Side-chain swaps in a minibinder against a DUF222 protein

The starting design is a 64-residue minibinder that lays three strands and its terminal loops across the helices of a DUF222 domain-containing protein from the Terrabacteria group. Every structure here is modeled, and every verdict on binding is a prediction drawn from the modeled interface, not a measurement.

Target sequence, possibly one domain of the full protein: MLSRPTTAQILEDCRRELSEVVAPALSDEAAAVSLAMLDEVLRNCAVRASHEIAWMMEEIDSMTAYAAEVAETVEDDTAISTALATHRASLADSLHLDDVCISYSTAGHCLAEALGTARVGGSTDLLRRGRALLAERMEREDEIKGDWGFVGRG

Starting binder sequence: DPYDVDVSKYPPVPNSIVSAAYTDKDGNVVIYYAAKTEDEDGEEIYRELKRIYKDGKLIKEEYL

On one side of the site, the binder's Tyr3, Ala20, Tyr22 and Tyr32 gather around the target's His109. On the other, its Ile17, Ala34, Lys36 and Tyr46 surround the target's Met138, while the backbone of Ser19 hydrogen-bonds to the target's Arg137. Throughout, residues numbered up to 64 are the binder's and higher ones are the target's. Each trial is made on the best design so far and compared with it.

Trial 1 swaps Ile17 to Asp, Ala20 to Glu and Tyr46 to Arg, and comes out far behind in the prediction. Ile17 and Tyr46 had rested against the target's Met138, and Ala20 against Gly108 and His109. The variant cannot be placed reliably on the target. Putting charges into these packed positions may be costly, but no single swap can be blamed.

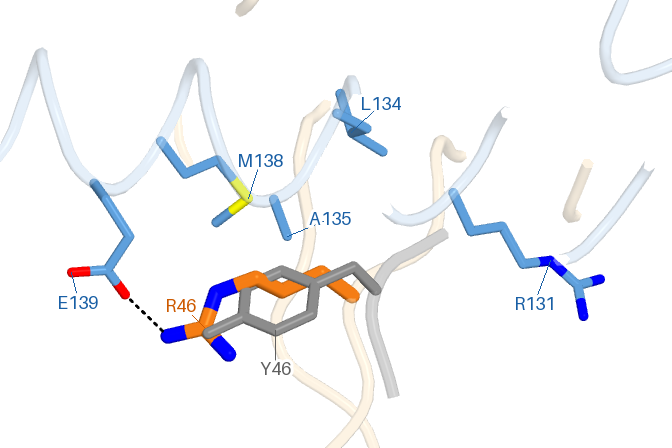
Tyr46 to Arg, with the old side chain gray, the new one orange, and the target's Arg131, Leu134, Ala135, Met138 and Glu139 blue. The close-ups each come from a single predicted structure, whose polar contacts are dashed; the description keeps to bonds found in a majority of the models.

In trial 2, Tyr46 to His comes out ahead in the prediction. Both rings lie against the target's Ala135 and Met138 from the third strand, so the contacts do not explain the gain, though the smaller ring may fit more easily. His46 is carried forward.

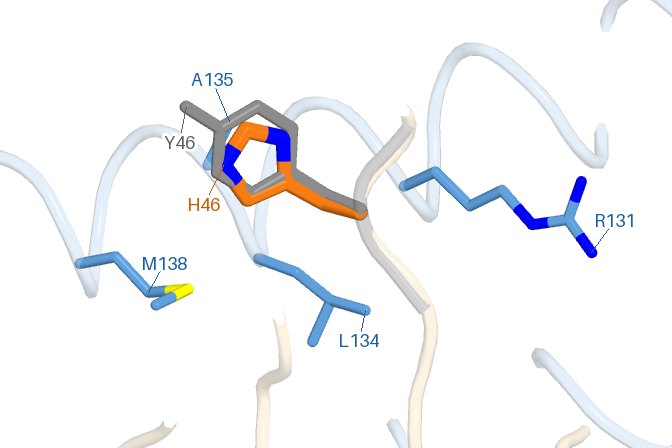
Tyr46 to His beside the target's Arg131, Leu134, Ala135 and Met138.

Trial 3 changes Ala20 to Ser, and the prediction puts it ahead. This first-strand residue keeps its contact with the target's Gly108 and gains hydrogen bonds to Ser105 and to the backbone at Ser105 and His109. Nearby, the backbone of Ala21 now bonds to Ser105, and Ser19 adds a bond to Arg137. A small hydroxyl side chain seems well suited to this close approach to the helix. Ser20 joins His46 in the best design so far.

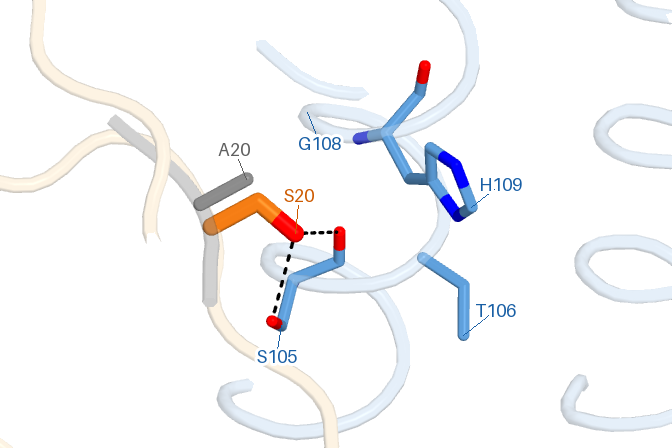
Ala20 to Ser beside the target's Ser105, Thr106, Gly108 and His109.

Ser19 to Met, in trial 4, falls behind in the prediction. Methionine reaches the target's nonpolar Ala112 and Leu134 but gives up serine's hydrogen bonds to Arg137. The bonds from Tyr3 to His109 and from Ser20 to Ser105 also go, although others form. In these surroundings, the added packing apparently does not repay the disturbance.

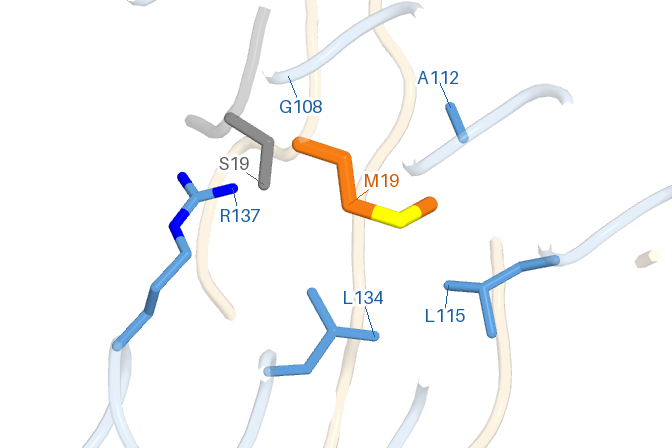
Ser19 to Met among the target's Gly108, Ala112, Leu115, Leu134 and Arg137.

Trial 5 combines Ala34 to Tyr, Arg47 to Lys and Glu48 to Lys, and lands far behind in the prediction. Ala34 had sat against the target's Leu134 and Met138, Arg47 against Arg131, and Glu48 against Ala112, Leu115 and Leu134. No dependable arrangement emerges for the variant. Crowding at position 34 and a more positive strand near the target's arginines are both possible causes.

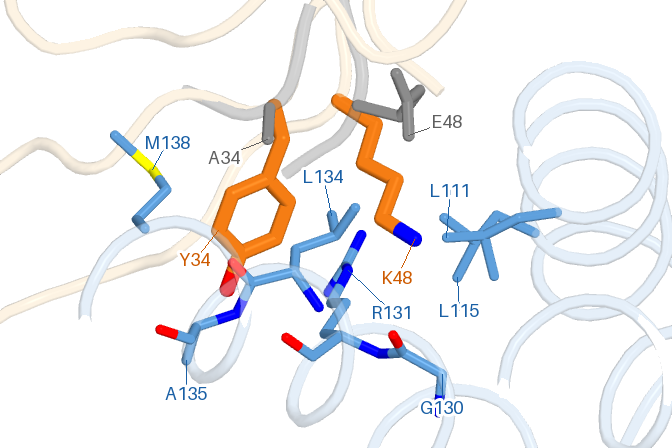
Glu48 to Lys and Ala34 to Tyr, laid onto the earlier design's pose, with the target's Leu111, Leu115, Gly130, Arg131, Leu134, Ala135 and Met138.

With Ala21 to Asp, Tyr22 to Phe and Leu64 to Gln, trial 6 comes out about level in the prediction. Position 21 loses its backbone bond to the target's Ser105, while Phe22 keeps the ring contact with His109. Gln64 leaves Ala112 but adds a backbone bond to Arg119. Losses and gains may cancel, and none of the swaps is kept.

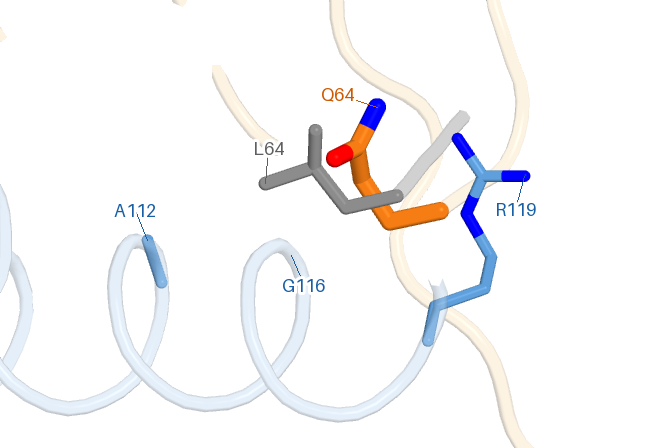
Leu64 to Gln near the target's Ala112, Gly116 and Arg119.

Trial 7 swaps Arg47 to Asn and drops far behind in the prediction. Arg47 lies close to the target's Arg119 and Arg131, where like charges should repel, yet it also packs against Arg131. The shorter asparagine only grazes Arg131 and Leu134. The long side chain's packing may be worth more than the repulsion costs.

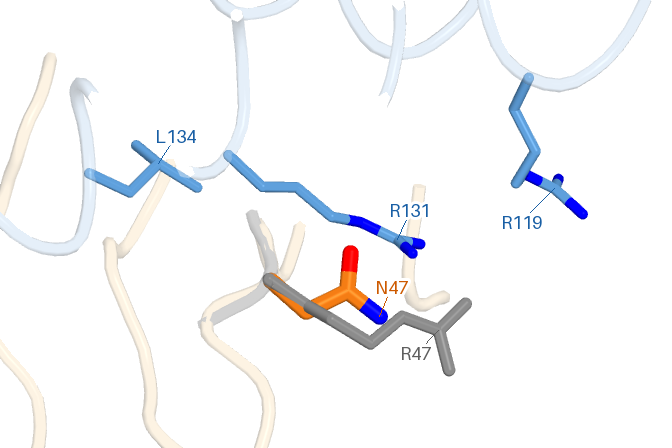
Arg47 to Asn near the target's Arg119, Arg131 and Leu134.

In trial 8, Ser20 to Leu comes out behind in the prediction. Leucine still touches the target's Ser105 and lies against His109, but serine's hydrogen bonds are gone, as is the backbone bond from Ala21 to Ser105. This suggests that small size and polarity matter more here than nonpolar surface.

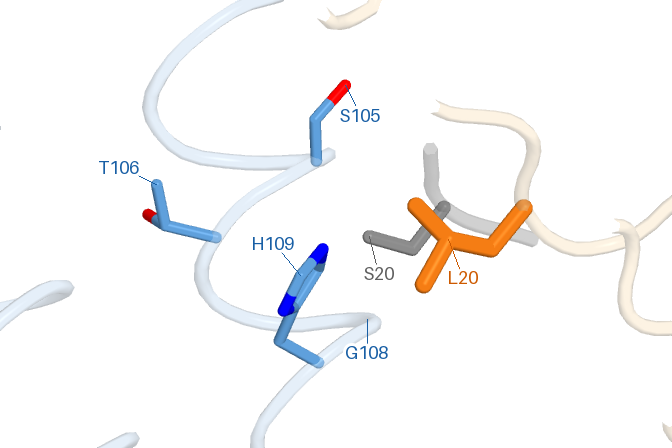
Ser20 to Leu beside the target's Ser105, Thr106, Gly108 and His109.

Trial 9 changes Tyr3 to Phe, which the prediction places far behind. The ring, on the binder's N-terminal loop, still meets the target's Thr86, Ser105, Thr106 and His109, and adds Ile102. What disappears is the hydroxyl and the hydrogen bond to His109, the likely reason for so large a loss from so small a change.

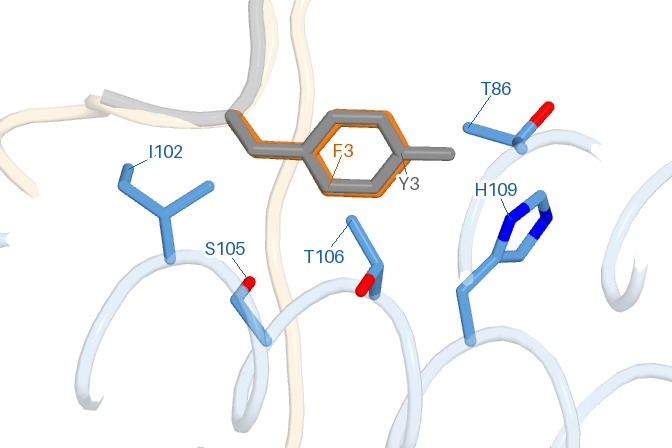
Tyr3 to Phe among the target's Thr86, Ile102, Ser105, Thr106 and His109.

Ser19 to Ile, Lys36 to Asp and Arg47 to Gln together leave trial 10 far behind in the prediction. Ile19 trades hydrogen bonds with the target's Arg137 for contact with Leu111, Ala112 and Leu134. Asp36 loses the salt bridge that lysine makes to Asp142 in the best design so far, and Gln47 has no lasting hold on the target. Any of these losses could contribute.

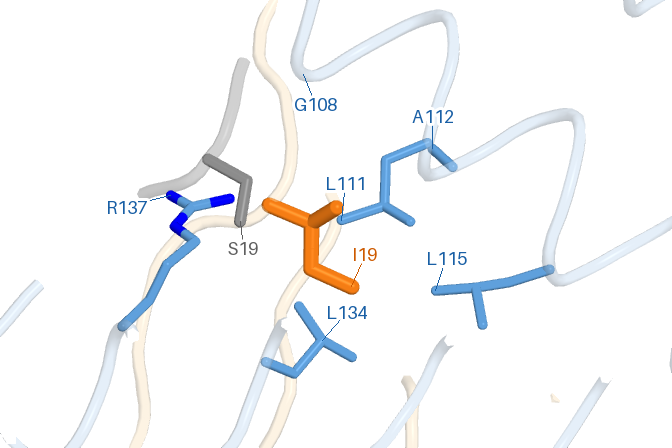
Ser19 to Ile among the target's Gly108, Leu111, Ala112, Leu115, Leu134 and Arg137.

Trial 11 makes the Ala34 to Tyr swap alone and comes out far behind in the prediction. From the second strand, tyrosine touches the target's Ala135 as well as Leu134 and Met138, but the binder shifts, and hydrogen bonds from Tyr3 to His109 and from Ser19 to Arg137 are lost. The ring probably needs more room than this spot offers.

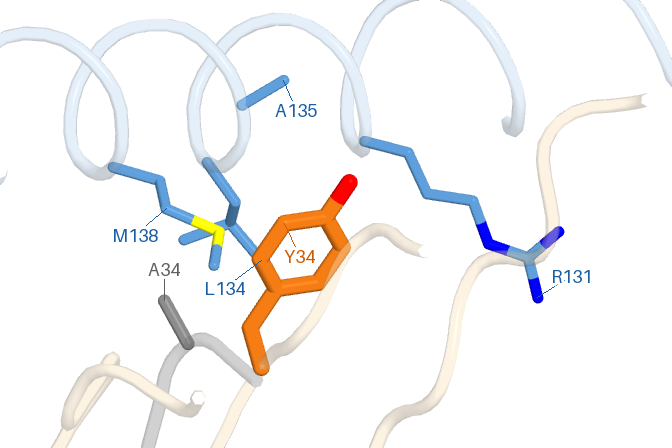
Ala34 to Tyr beside the target's Arg131, Leu134, Ala135 and Met138.

Tyr32 to Trp puts trial 12 behind in the prediction. Tyrosine spans the target's His109 and Ala112, whereas tryptophan keeps only Ala112. Elsewhere some contacts form, but Arg47 leaves Arg131 and Leu64 leaves Ala112. The larger ring seems to fit less well and to unsettle other parts of the interface.

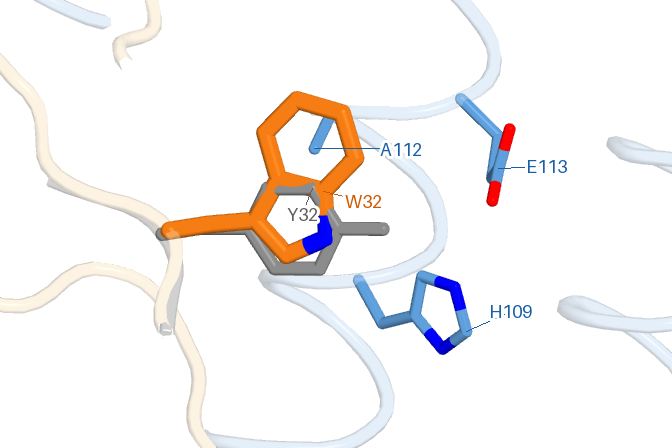
Tyr32 to Trp near the target's His109, Ala112 and Glu113.

In trial 13, Ala21 to Leu ends up far behind in the prediction. Its backbone bond to the target's Ser105 survives, and the only contact lost is between Asp1 and the target's Ile102. The contacts do not account for a drop this large.

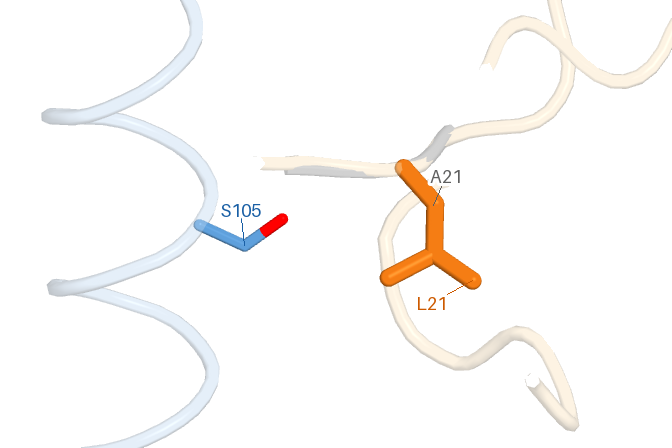
Ala21 to Leu beside the target's Ser105.

Trial 14 swaps Ile17 to Leu, and the prediction is essentially unchanged. Both side chains rest on the target's Arg137, Met138 and Glu141, as might be expected of nonpolar residues of equal size. The best design so far keeps Ile17.

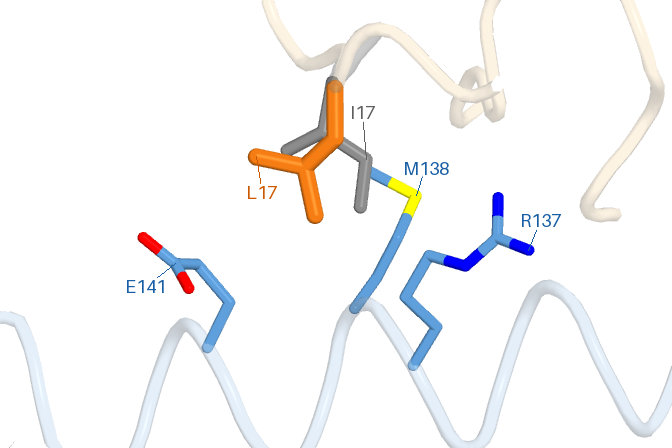
Ile17 to Leu beside the target's Arg137, Met138 and Glu141.

Trial 15 brings together Asn15 to Val, Ala35 to Ile and Arg47 to Tyr, and falls far behind in the prediction. Asn15 and Ala35 had only brushed the target's Met138, while Arg47 had leaned on Arg131. The variant's placement is too uncertain to read contacts from. Losing Arg47 is a plausible cause given trial 7, though the other swaps may contribute.

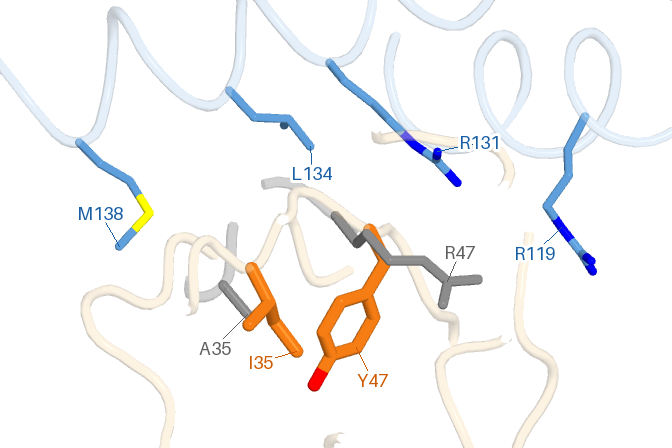
Arg47 to Tyr and Ala35 to Ile, laid onto the earlier design's pose, with the target's Arg119, Arg131, Leu134 and Met138.

In trial 16, Ser20 to Asp, Ala34 to Trp and Glu48 to Arg come out far behind in the prediction. The modeled complex is unreliable, so only the old contacts offer clues. The swaps replace the serine bonded to the target's Ser105, put a large ring where alanine met Leu134 and Met138, and reverse a charge beside Leu115. Trial 11 makes the ring a suspect, without singling it out.

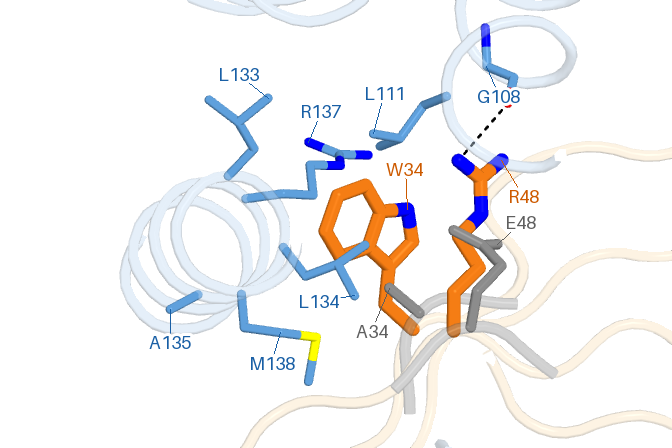
Glu48 to Arg and Ala34 to Trp with the target's Gly108, Leu111, Leu133, Leu134, Ala135, Arg137 and Met138.

Tyr3 to Val leaves trial 17 far behind in the prediction. Valine keeps none of tyrosine's contacts with the target's Thr86, Ser105, Thr106 and His109, and Ser20 loses a hydrogen bond to Ser105. Taken with the phenylalanine result, this suggests the position needs both the ring's reach and its hydroxyl.

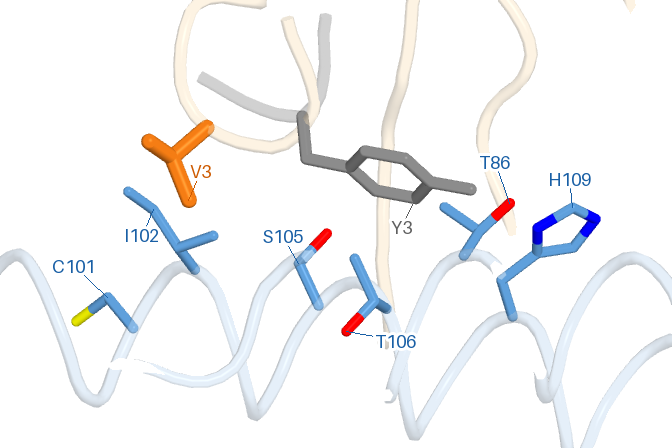
Tyr3 to Val with the target's Thr86, Cys101, Ile102, Ser105, Thr106 and His109.

Trial 18 combines Ile17 to Val, Ser19 to Met and Glu48 to Ala, and comes out ahead in the prediction. Val17 retains only the contact with the target's Glu141, and Ala48 just skims Leu115 and Leu134. Met19, however, settles among Gly108, Leu111, Ala112, Leu134 and Arg137 while keeping the backbone bond to Arg137. Val18 adds its own backbone bond to Arg137, and Tyr32 gains hydrogen bonds to His109 and Glu113.

Methionine alone fell behind in trial 4, so the accompanying swaps matter. Glu48 had touched Ala112 and Leu134, which methionine also reaches, and shortening it may free that space while removing a charge from a nonpolar patch. No variant separates this from the effect of Val17. All three swaps are kept.

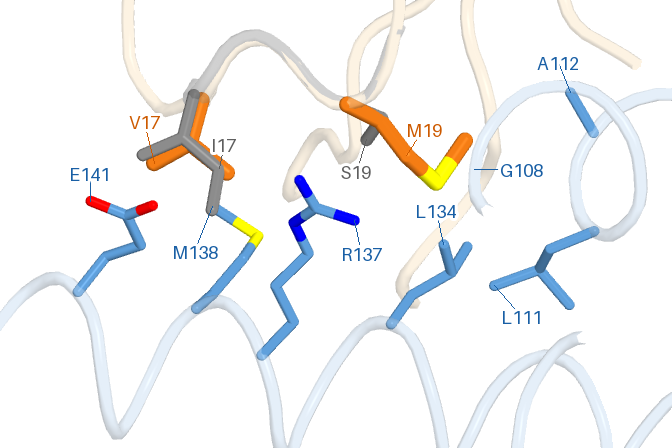
Ser19 to Met and Ile17 to Val among the target's Gly108, Leu111, Ala112, Leu134, Arg137, Met138 and Glu141.

The design from trial 18 is the best overall and comes out far ahead of the start in the prediction. It carries Ile17 to Val, Ser19 to Met, Ala20 to Ser, Tyr46 to His and Glu48 to Ala, and its interface is modeled with confidence.

Final binder sequence: DPYDVDVSKYPPVPNSVVMSAYTDKDGNVVIYYAAKTEDEDGEEIHRALKRIYKDGKLIKEEYL

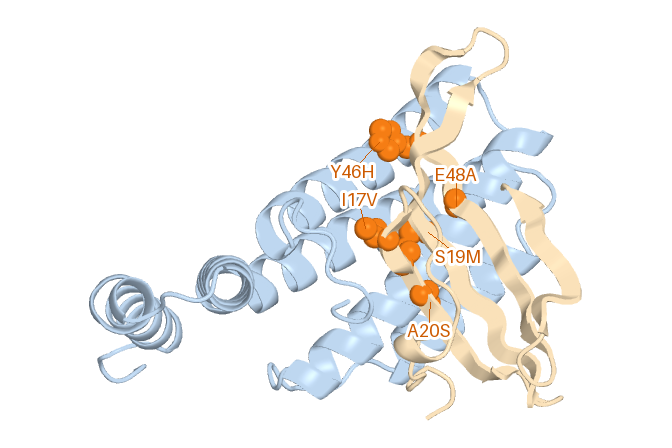
The whole final complex, with the target pale blue, the binder pale orange and the side chains that differ from the start as orange spheres.

Against this target, the predictions favor a binder that hydrogen-bonds around Ser105 and His109 and fills the nonpolar patch formed by Leu111, Ala112 and Leu134. On the polar side, that means tyrosine with its hydroxyl at binder position 3, serine at 20, and tyrosine over tryptophan at 32. For the patch, they favor methionine at 19 in the company of the smaller Val17 and Ala48, with the first strand's backbone bonded to the target's Arg137. Near the target's Met138 they prefer alanine at 34 and histidine over tyrosine at 46, and beside Arg131 they favor keeping Arg47 despite its charge.

The predictions disfavor large side chains at 20 and 34, leucine at 21, shortening Arg47 to asparagine, and introducing Met19 alone. Combinations that put new or reversed charges at the packed positions 17, 20, 36, 46 and 48 also fare poorly, although the share of each swap is unknown.